Editing a minibinder against an ArsR family regulator

The target is an ArsR family transcriptional regulator from Bacillaceae, or possibly one domain of it.

Target sequence: MLMPDVYRALGDLTRRRIISMLKQREMTQKEIVEAFTISQPAIKKHLKILLEEEMIAESSNGKYRIYSINYYTLQNAYNEMLQYIGELLDDQLVSLKNYVEKGEFRDEQSEGLRDETDCS

Starting binder: MDKNSEDYKSFKSFLKEFVARRLANYAPELAKEILKKTKNPKKASRRIKILYEKAAKILVKVYKKID

Co-folded model of the target and the binder:
């Protein structure tokens, strides 16, 4: 079973807008199309991608197809992206800690270099 | 919690807020460390200024990755 690809699913602004709308309530395809200026076939392609990546679910209310959030998949996708950004930030935070720690070594070593001649 | 306010607070905005909060919590802790260990006030002030300049650069860099 292939795992959902959150980057494929959420890498497009239109798909993120569709997700945001569906977080509020279930919607038909017609309701979703009406919220955008792009064509109905383009919306259908976006819905297909979101279905394939299991970000949304499709159900039937008689004649109409109803789209809803797959809350479990969306929550996992948010957690995965948060972890990625957190790891990126952690790498950058090391540079801040190193700066503070280098200052400790410099304070102990470098004061001897300058006090004897010119520092006062 | 309004669902329409979530369009303003899109997932990108949530990630940016997460990053900003981490830096806002971490940088002052490091500044306190500088104050404890650097007795010269002018030297401590300079080191803290550079610390926050570095933190600001990190914020911009990570925001570009989110965008």
């Amino acid at each position: 079973m292939l795992m959902p690809d959150v980057y494929r699913a959420l890498g497009d602004l239109t798909r993120r807008r569709i997700i945001s709308m569906l977080k509020q309530r279930e919607m038909t395809q017609k309701e979703i199309v009406e919220a955008f200026t792009i064509s109905q076939p383009a919306i259908k392609k976006h819905l297909k991608i979101l279905l394939e990546e299991e970000m949304i679910a499709e159900s039937s209310n008689g004649k109409y197809r109803i789209y809803s959030i797959n809350y479990y998949t969306l929550q996992n996708a948010y957690n995965e992206m948060l972890q990625y950004i957190g790891e990126l930030l952690d790498d950058q935070l090391v540079s801040l800690k190193n700066y503070v720690e280098k200052g400790e070594f410099r304070d102990e070593q470098s004061e001897g270099l300058r006090d004897e001649t010119d520092c006062s | 919690m309004d669902k329409n306010s979530e369009d303003y607070k899109s997932f990108k905005s949530f990630l940016k807020e997460f990053v900003a909060r981490r830096l806002a919590n971490y940088a002052p802790e490091l500044a306190k460390e500088i104050l404890k260990k650097t007795k010269n006030p002018k030297k401590a002030s300079r080191r803290i200024k550079i610390l926050y300049e570095k933190a600001a650069k990190i914020l911009v860099k990570v925001y570009k990755k989110i965008d």

All structures and binding outcomes here are computed predictions, and none has been measured.

Trial 1 makes the binder edits R22→N and L51→V, and predicted affinity turns out lower. R22 had rested against target L89 and formed a salt bridge with target D90, while L51 lay against target L96 and Y99. Both replacements are shorter and may fail to reach these partners, but the variant cannot be placed reliably, and neither edit can be singled out.

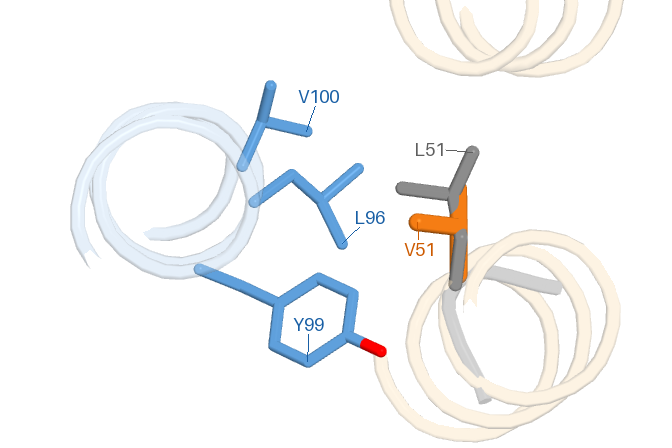
L51→V is overlaid on the earlier pose, with the old side chain gray, the new one orange, and target L96, Y99 and V100 blue. In every panel, a dashed line is a polar contact in that particular model; a bond that most other predictions lack is treated as absent in the text.

For the K54→L variant of trial 2, the interface is predicted to bind worse. K54 had leaned on target Y99, and no dependable pose emerges with leucine. Lysine can lay its long chain along an aromatic ring and offer it a positive charge, so leucine may lack the reach or the charge that suits this site.

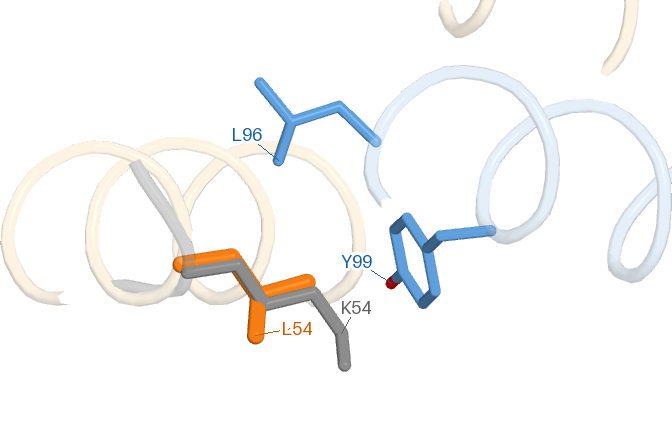
K54→L is overlaid on the earlier pose beside target L96 and Y99.

In trial 3, the model suggests that F11→M with L51→N leaves affinity lower than before. F11 had touched target Y78 and M81, and the new contacts are uncertain. Losing that ring could be costly, as could bringing a polar amide up to target L96 and Y99.

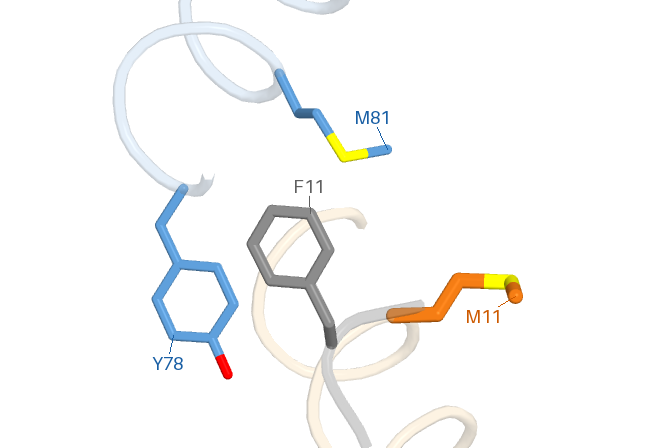
F11→M is overlaid on the earlier pose beside target Y78 and M81.

Following R47→Y and I58→L in trial 4, computed affinity is lower. R47 had made a backbone hydrogen bond with target Y99, bonded to the backbone of target V100 and touched target G103. I58 had sat against target Q92 and L96. A rigid ring or a shifted branch might disturb these fits, though the variant's placement is too uncertain to tell.

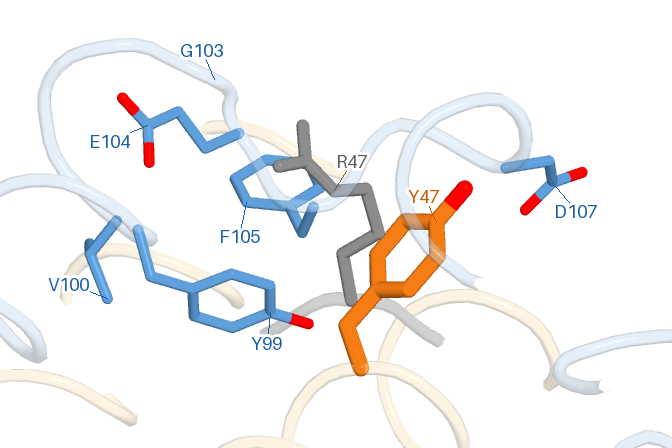
R47→Y is shown with nearby target residues, including Y99, V100 and G103.

The E33→Y variant of trial 5 is expected to bind about as well as the start. E33 only grazed target V100, whereas tyrosine lies against target V100 and E104 and hydrogen bonds to the latter. However, binder K37 loses its salt bridge to target E104, and binder R47 its backbone bond to target Y99. Gains and losses may cancel, and the edit is not kept.

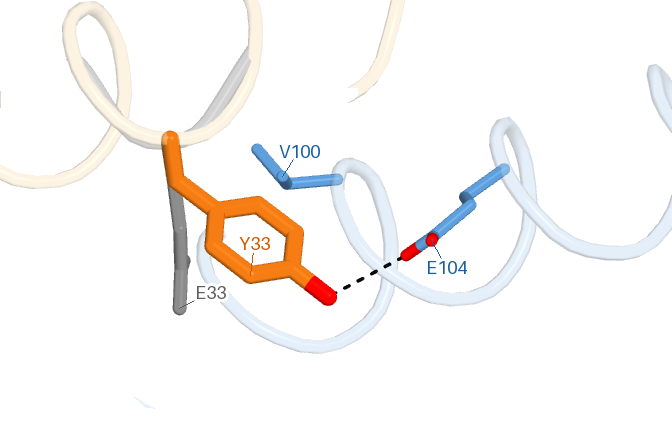
E33→Y is shown by target V100 and E104, with the old binder overlaid on the new pose.

In trial 6, the model suggests that R22→M with R47→M leaves affinity about where it was. M22 gives up the salt bridge but meets target I85 and L89, and M47 retains the backbone bond to target Y99 and the contact with G103. The binder shifts, bringing its D7, Y8 and S10 to target R15, Y7 and G11, respectively. Long, flexible side chains thus seem able to stand in for both arginines, at least with this shift, but the pair is not adopted.

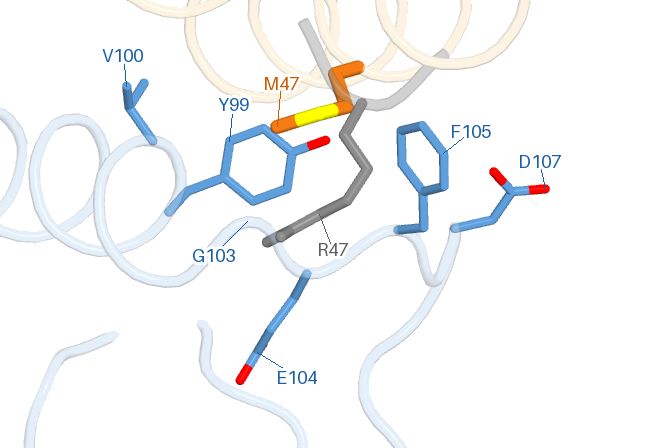
R47→M is shown with nearby target residues, including Y99, V100 and G103.

Predicted affinity after E6→P and K37→Q in trial 7 is essentially unchanged. Binder position 6 has no lasting contact in either form. Q37 loses the salt bridge to target E104 and only brushes the surface, while binder F11 gains target L10. That salt bridge appears dispensable, and neither edit is kept.

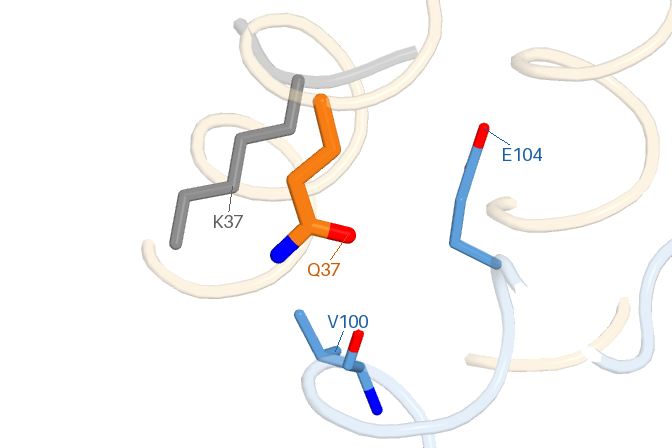
K37→Q is shown by target V100 and E104, with the old binder overlaid on the new pose.

With Y26→N and L51→T in trial 8, the modelled interface binds worse. Y26 had covered target L93, and L51 target L96 and Y99. No trustworthy pose remains, plausibly because small polar groups cover this hydrophobic stretch poorly. The starting binder is still the best design so far.

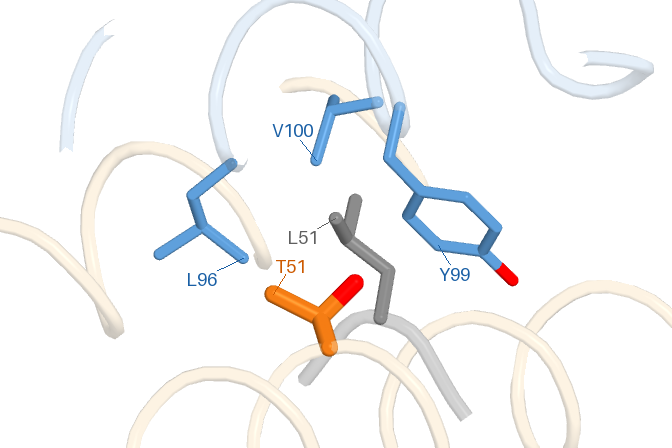
L51→T is shown with target L96, Y99 and V100.

In trial 9, the model suggests that K3→I with F11→Y leaves affinity higher than before. K3 had no steady partner, but I3 rests against target R17, where a lysine would bring a like charge. Y11 preserves the ring's contacts with target Y78 and M81. Elsewhere, binder L23 gains target L89, and binder E33 forms a salt bridge with target K97. Either edit could be responsible, and both are carried forward.

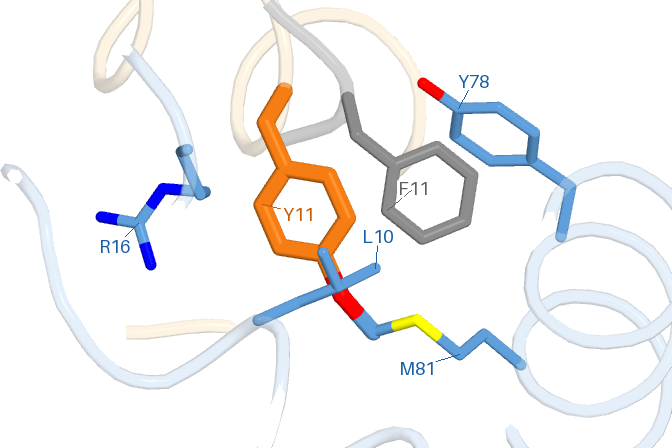
F11→Y is shown with target L10, R16, Y78 and M81.

Computed affinity following R47→V in trial 10 is far lower than that of the new best design so far. Arginine had engaged target Y99, V100 and G103, and the valine variant has no reliable placement. Since methionine was tolerated in trial 6, valine's short, branched shape is a likelier cause than loss of charge alone. Valine is also less comfortable in a helix.

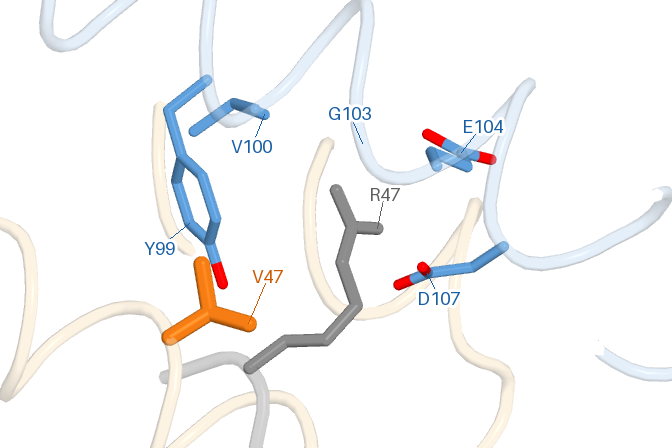
R47→V is overlaid on the earlier pose near target Y99, V100 and G103.

For the D7→Y and Y8→D variant of trial 11, the interface is predicted to bind far worse. D7 had hydrogen bonded to target S20, and Y8 had lain against target R16. The new contacts cannot be assigned, but the swap may leave both the polar group and the ring facing unsuitable partners.

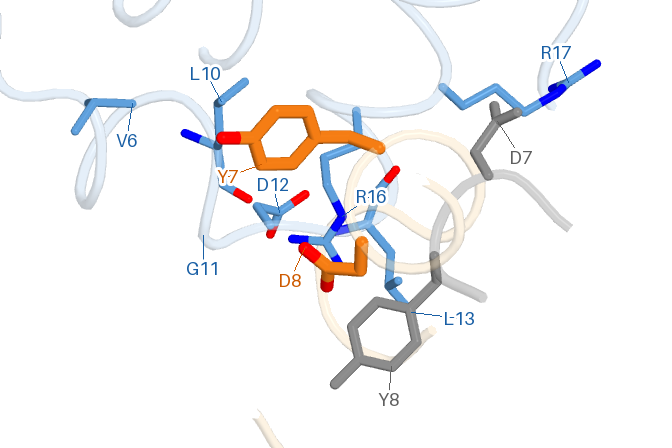
D7→Y and Y8→D are overlaid on the earlier pose near target D12, L13, R16 and R17.

In trial 12, the model suggests that F18→W with L23→F leaves affinity much lower. F18 had fitted against target L82 and G86, and L23 against target L89 and L93. Both replacements are hydrophobic but larger, so crowding is a reasonable guess, although there is no dependable pose to confirm it.

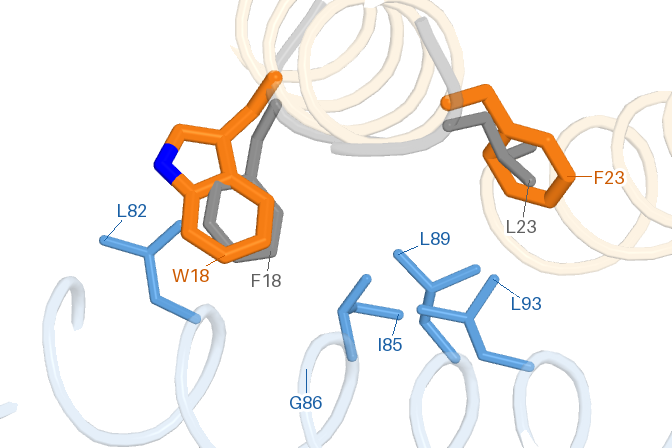
F18→W and L23→F are overlaid on the earlier pose near target L82, G86, L89 and L93.

Following A27→L and K57→R in trial 13, predicted affinity turns out higher. Neither old residue had a steady contact. L27 now just brushes target L96, and R57 still has no partner. The binder shifts, however, so that its Y8 and Y11 meet target Y7 and its S10 hydrogen bonds to the backbone of target G11. Binder Y11, F14 and F18 leave target Y78, L82 and G86, respectively. The edited residues' own contacts do not explain the gain, which may be indirect. Both edits join the best design so far.

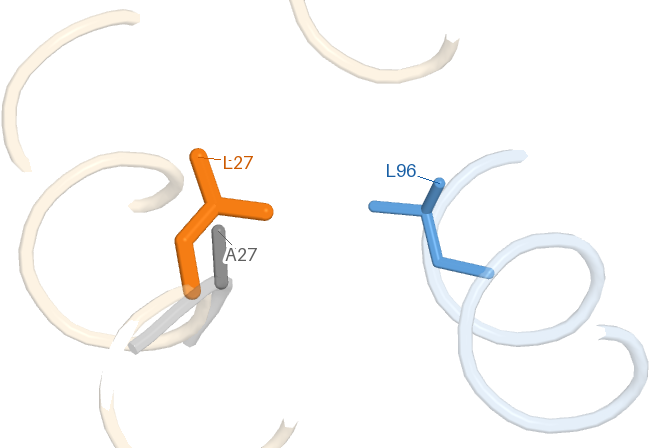
A27→L is shown by target L96, with the old binder overlaid on the new pose.

The I58→A and I66→F variant of trial 14 is expected to bind far worse. I58 had contacted target Q92 and L96, and I66 target L88. Alanine could leave a gap and phenylalanine could crowd its site, but the variant cannot be positioned well enough to separate these possibilities.

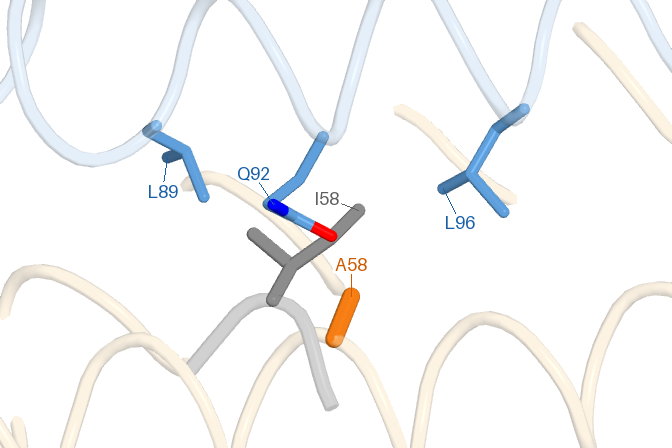
I58→A is shown with target L89, Q92 and L96.

In trial 15, the model suggests that M1→F leaves affinity roughly where it was. Methionine had no lasting contact, while phenylalanine settles against target P4 and Y7. Added contact at a flexible chain end may barely repay the cost of holding it still, and the edit is not kept.

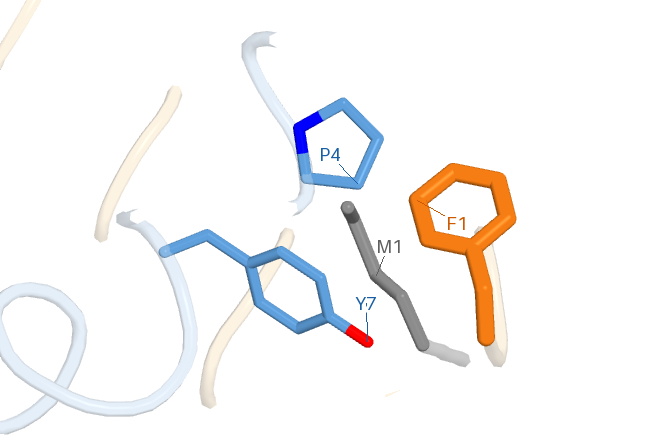
M1→F is shown by target P4 and Y7, with the old binder overlaid on the new pose.

Modelled affinity after F14→Y and E33→M in trial 16 is lower. F14 had pressed against target R16 and M81, but Y14 only skims target L82. M33 touches target V100, as glutamate did. The binder moves, gaining contact between its I66 and target I85, while its Y8, S10 and L15 lose target Y7, G11 and M81, respectively. An ill-fitting hydroxyl at position 14 is a possible cause, though that edit is not tested alone.

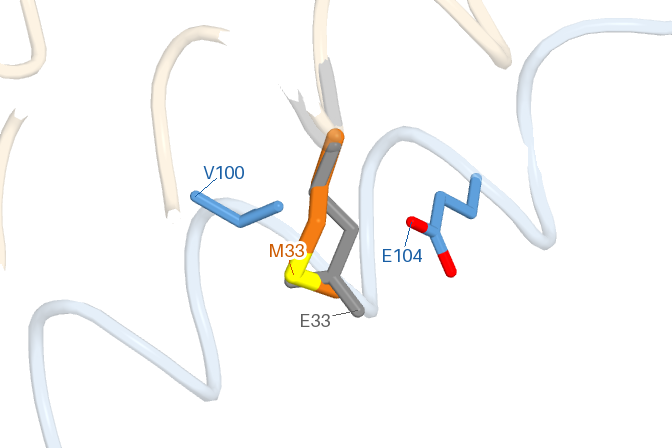
E33→M is shown by target V100 and E104, with the old binder overlaid on the new pose.

With Y26→W and I58→L in trial 17, the interface is predicted to bind far worse. The old residues had met target L93 and target Q92 and L96, respectively, and no clear pose survives. I58→L also featured in the loss in trial 4, hinting that branching matters here, but the larger ring could equally be at fault.

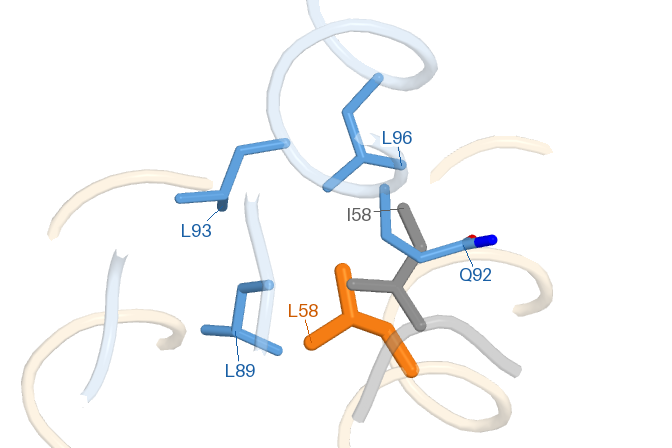
I58→L is shown with target L89, Q92, L93 and L96.

In trial 18, the model suggests that E33→A with L51→F leaves affinity far lower. E33 had touched target V100, and L51 target L96 and Y99, while the new arrangement is unresolved. Every variant replacing L51 has fared worse, which suggests a site fitted to leucine, although each carried a second edit.

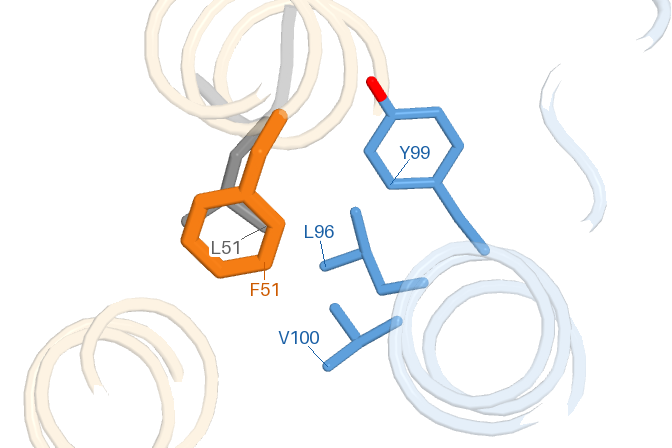
L51→F is shown with target L96, Y99 and V100.

Following M1→P in trial 19, computed affinity is higher. Where methionine had no steady partner, proline rests on target Y7, and binder D2 gains a backbone hydrogen bond to the same residue. Phenylalanine also reached target Y7 without benefit, so proline's advantage may lie in restraining the backbone for that bond. The edit is kept.

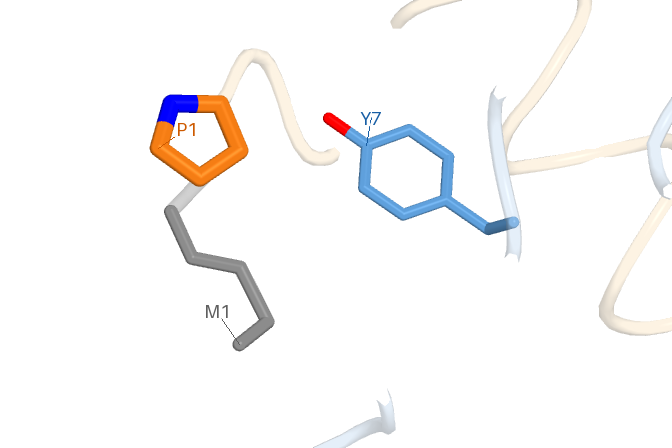
M1→P is shown with target Y7.

The best design overall carries M1→P, K3→I, F11→Y, A27→L and K57→R. It is predicted to bind far better than the start, with moderate confidence in the modelled interface.

Final binder: PDINSEDYKSYKSFLKEFVARRLANYLPELAKEILKKTKNPKKASRRIKILYEKAARILVKVYKKID

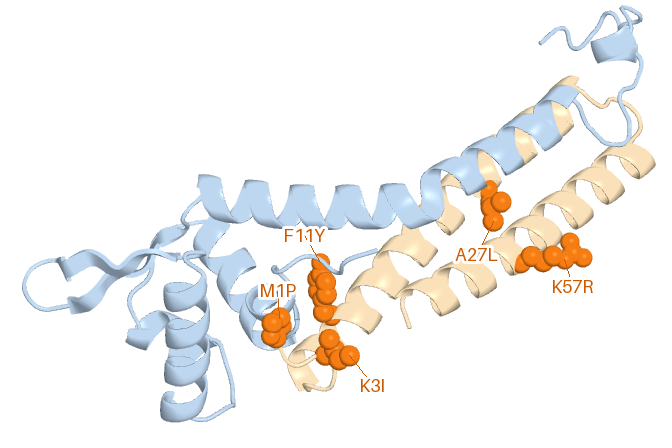
The whole final complex is shown with the target pale blue, the binder pale orange, and side chains that differ from the start as orange spheres.

The predictions favor a binder that covers the target's hydrophobic helical surface from M81 to V100 with closely fitted side chains. On the binder's first helix, aromatic Y11, F14 and F18 join L15 around target M81, while V19, Y26, L30 and I34 continue along target I85, L89, L93, L96 and V100. On the second helix, the favored residues are leucine at 51 and isoleucine at 58 against target L96, lysine at 54 against target Y99, and a long, flexible side chain at 47. At the binder's amino terminus, the predictions favor proline against target Y7, which also meets binder D2, Y8 and Y11.

They disfavor valine at binder position 47 and leucine at 54, each tested alone. Paired edits also caution against shrinking or enlarging the fitted hydrophobic residues, replacing them with small polar ones, or swapping binder D7 and Y8. The salt bridges from binder R22 and K37 appear more negotiable, and an extra contact alone does not assure higher predicted affinity.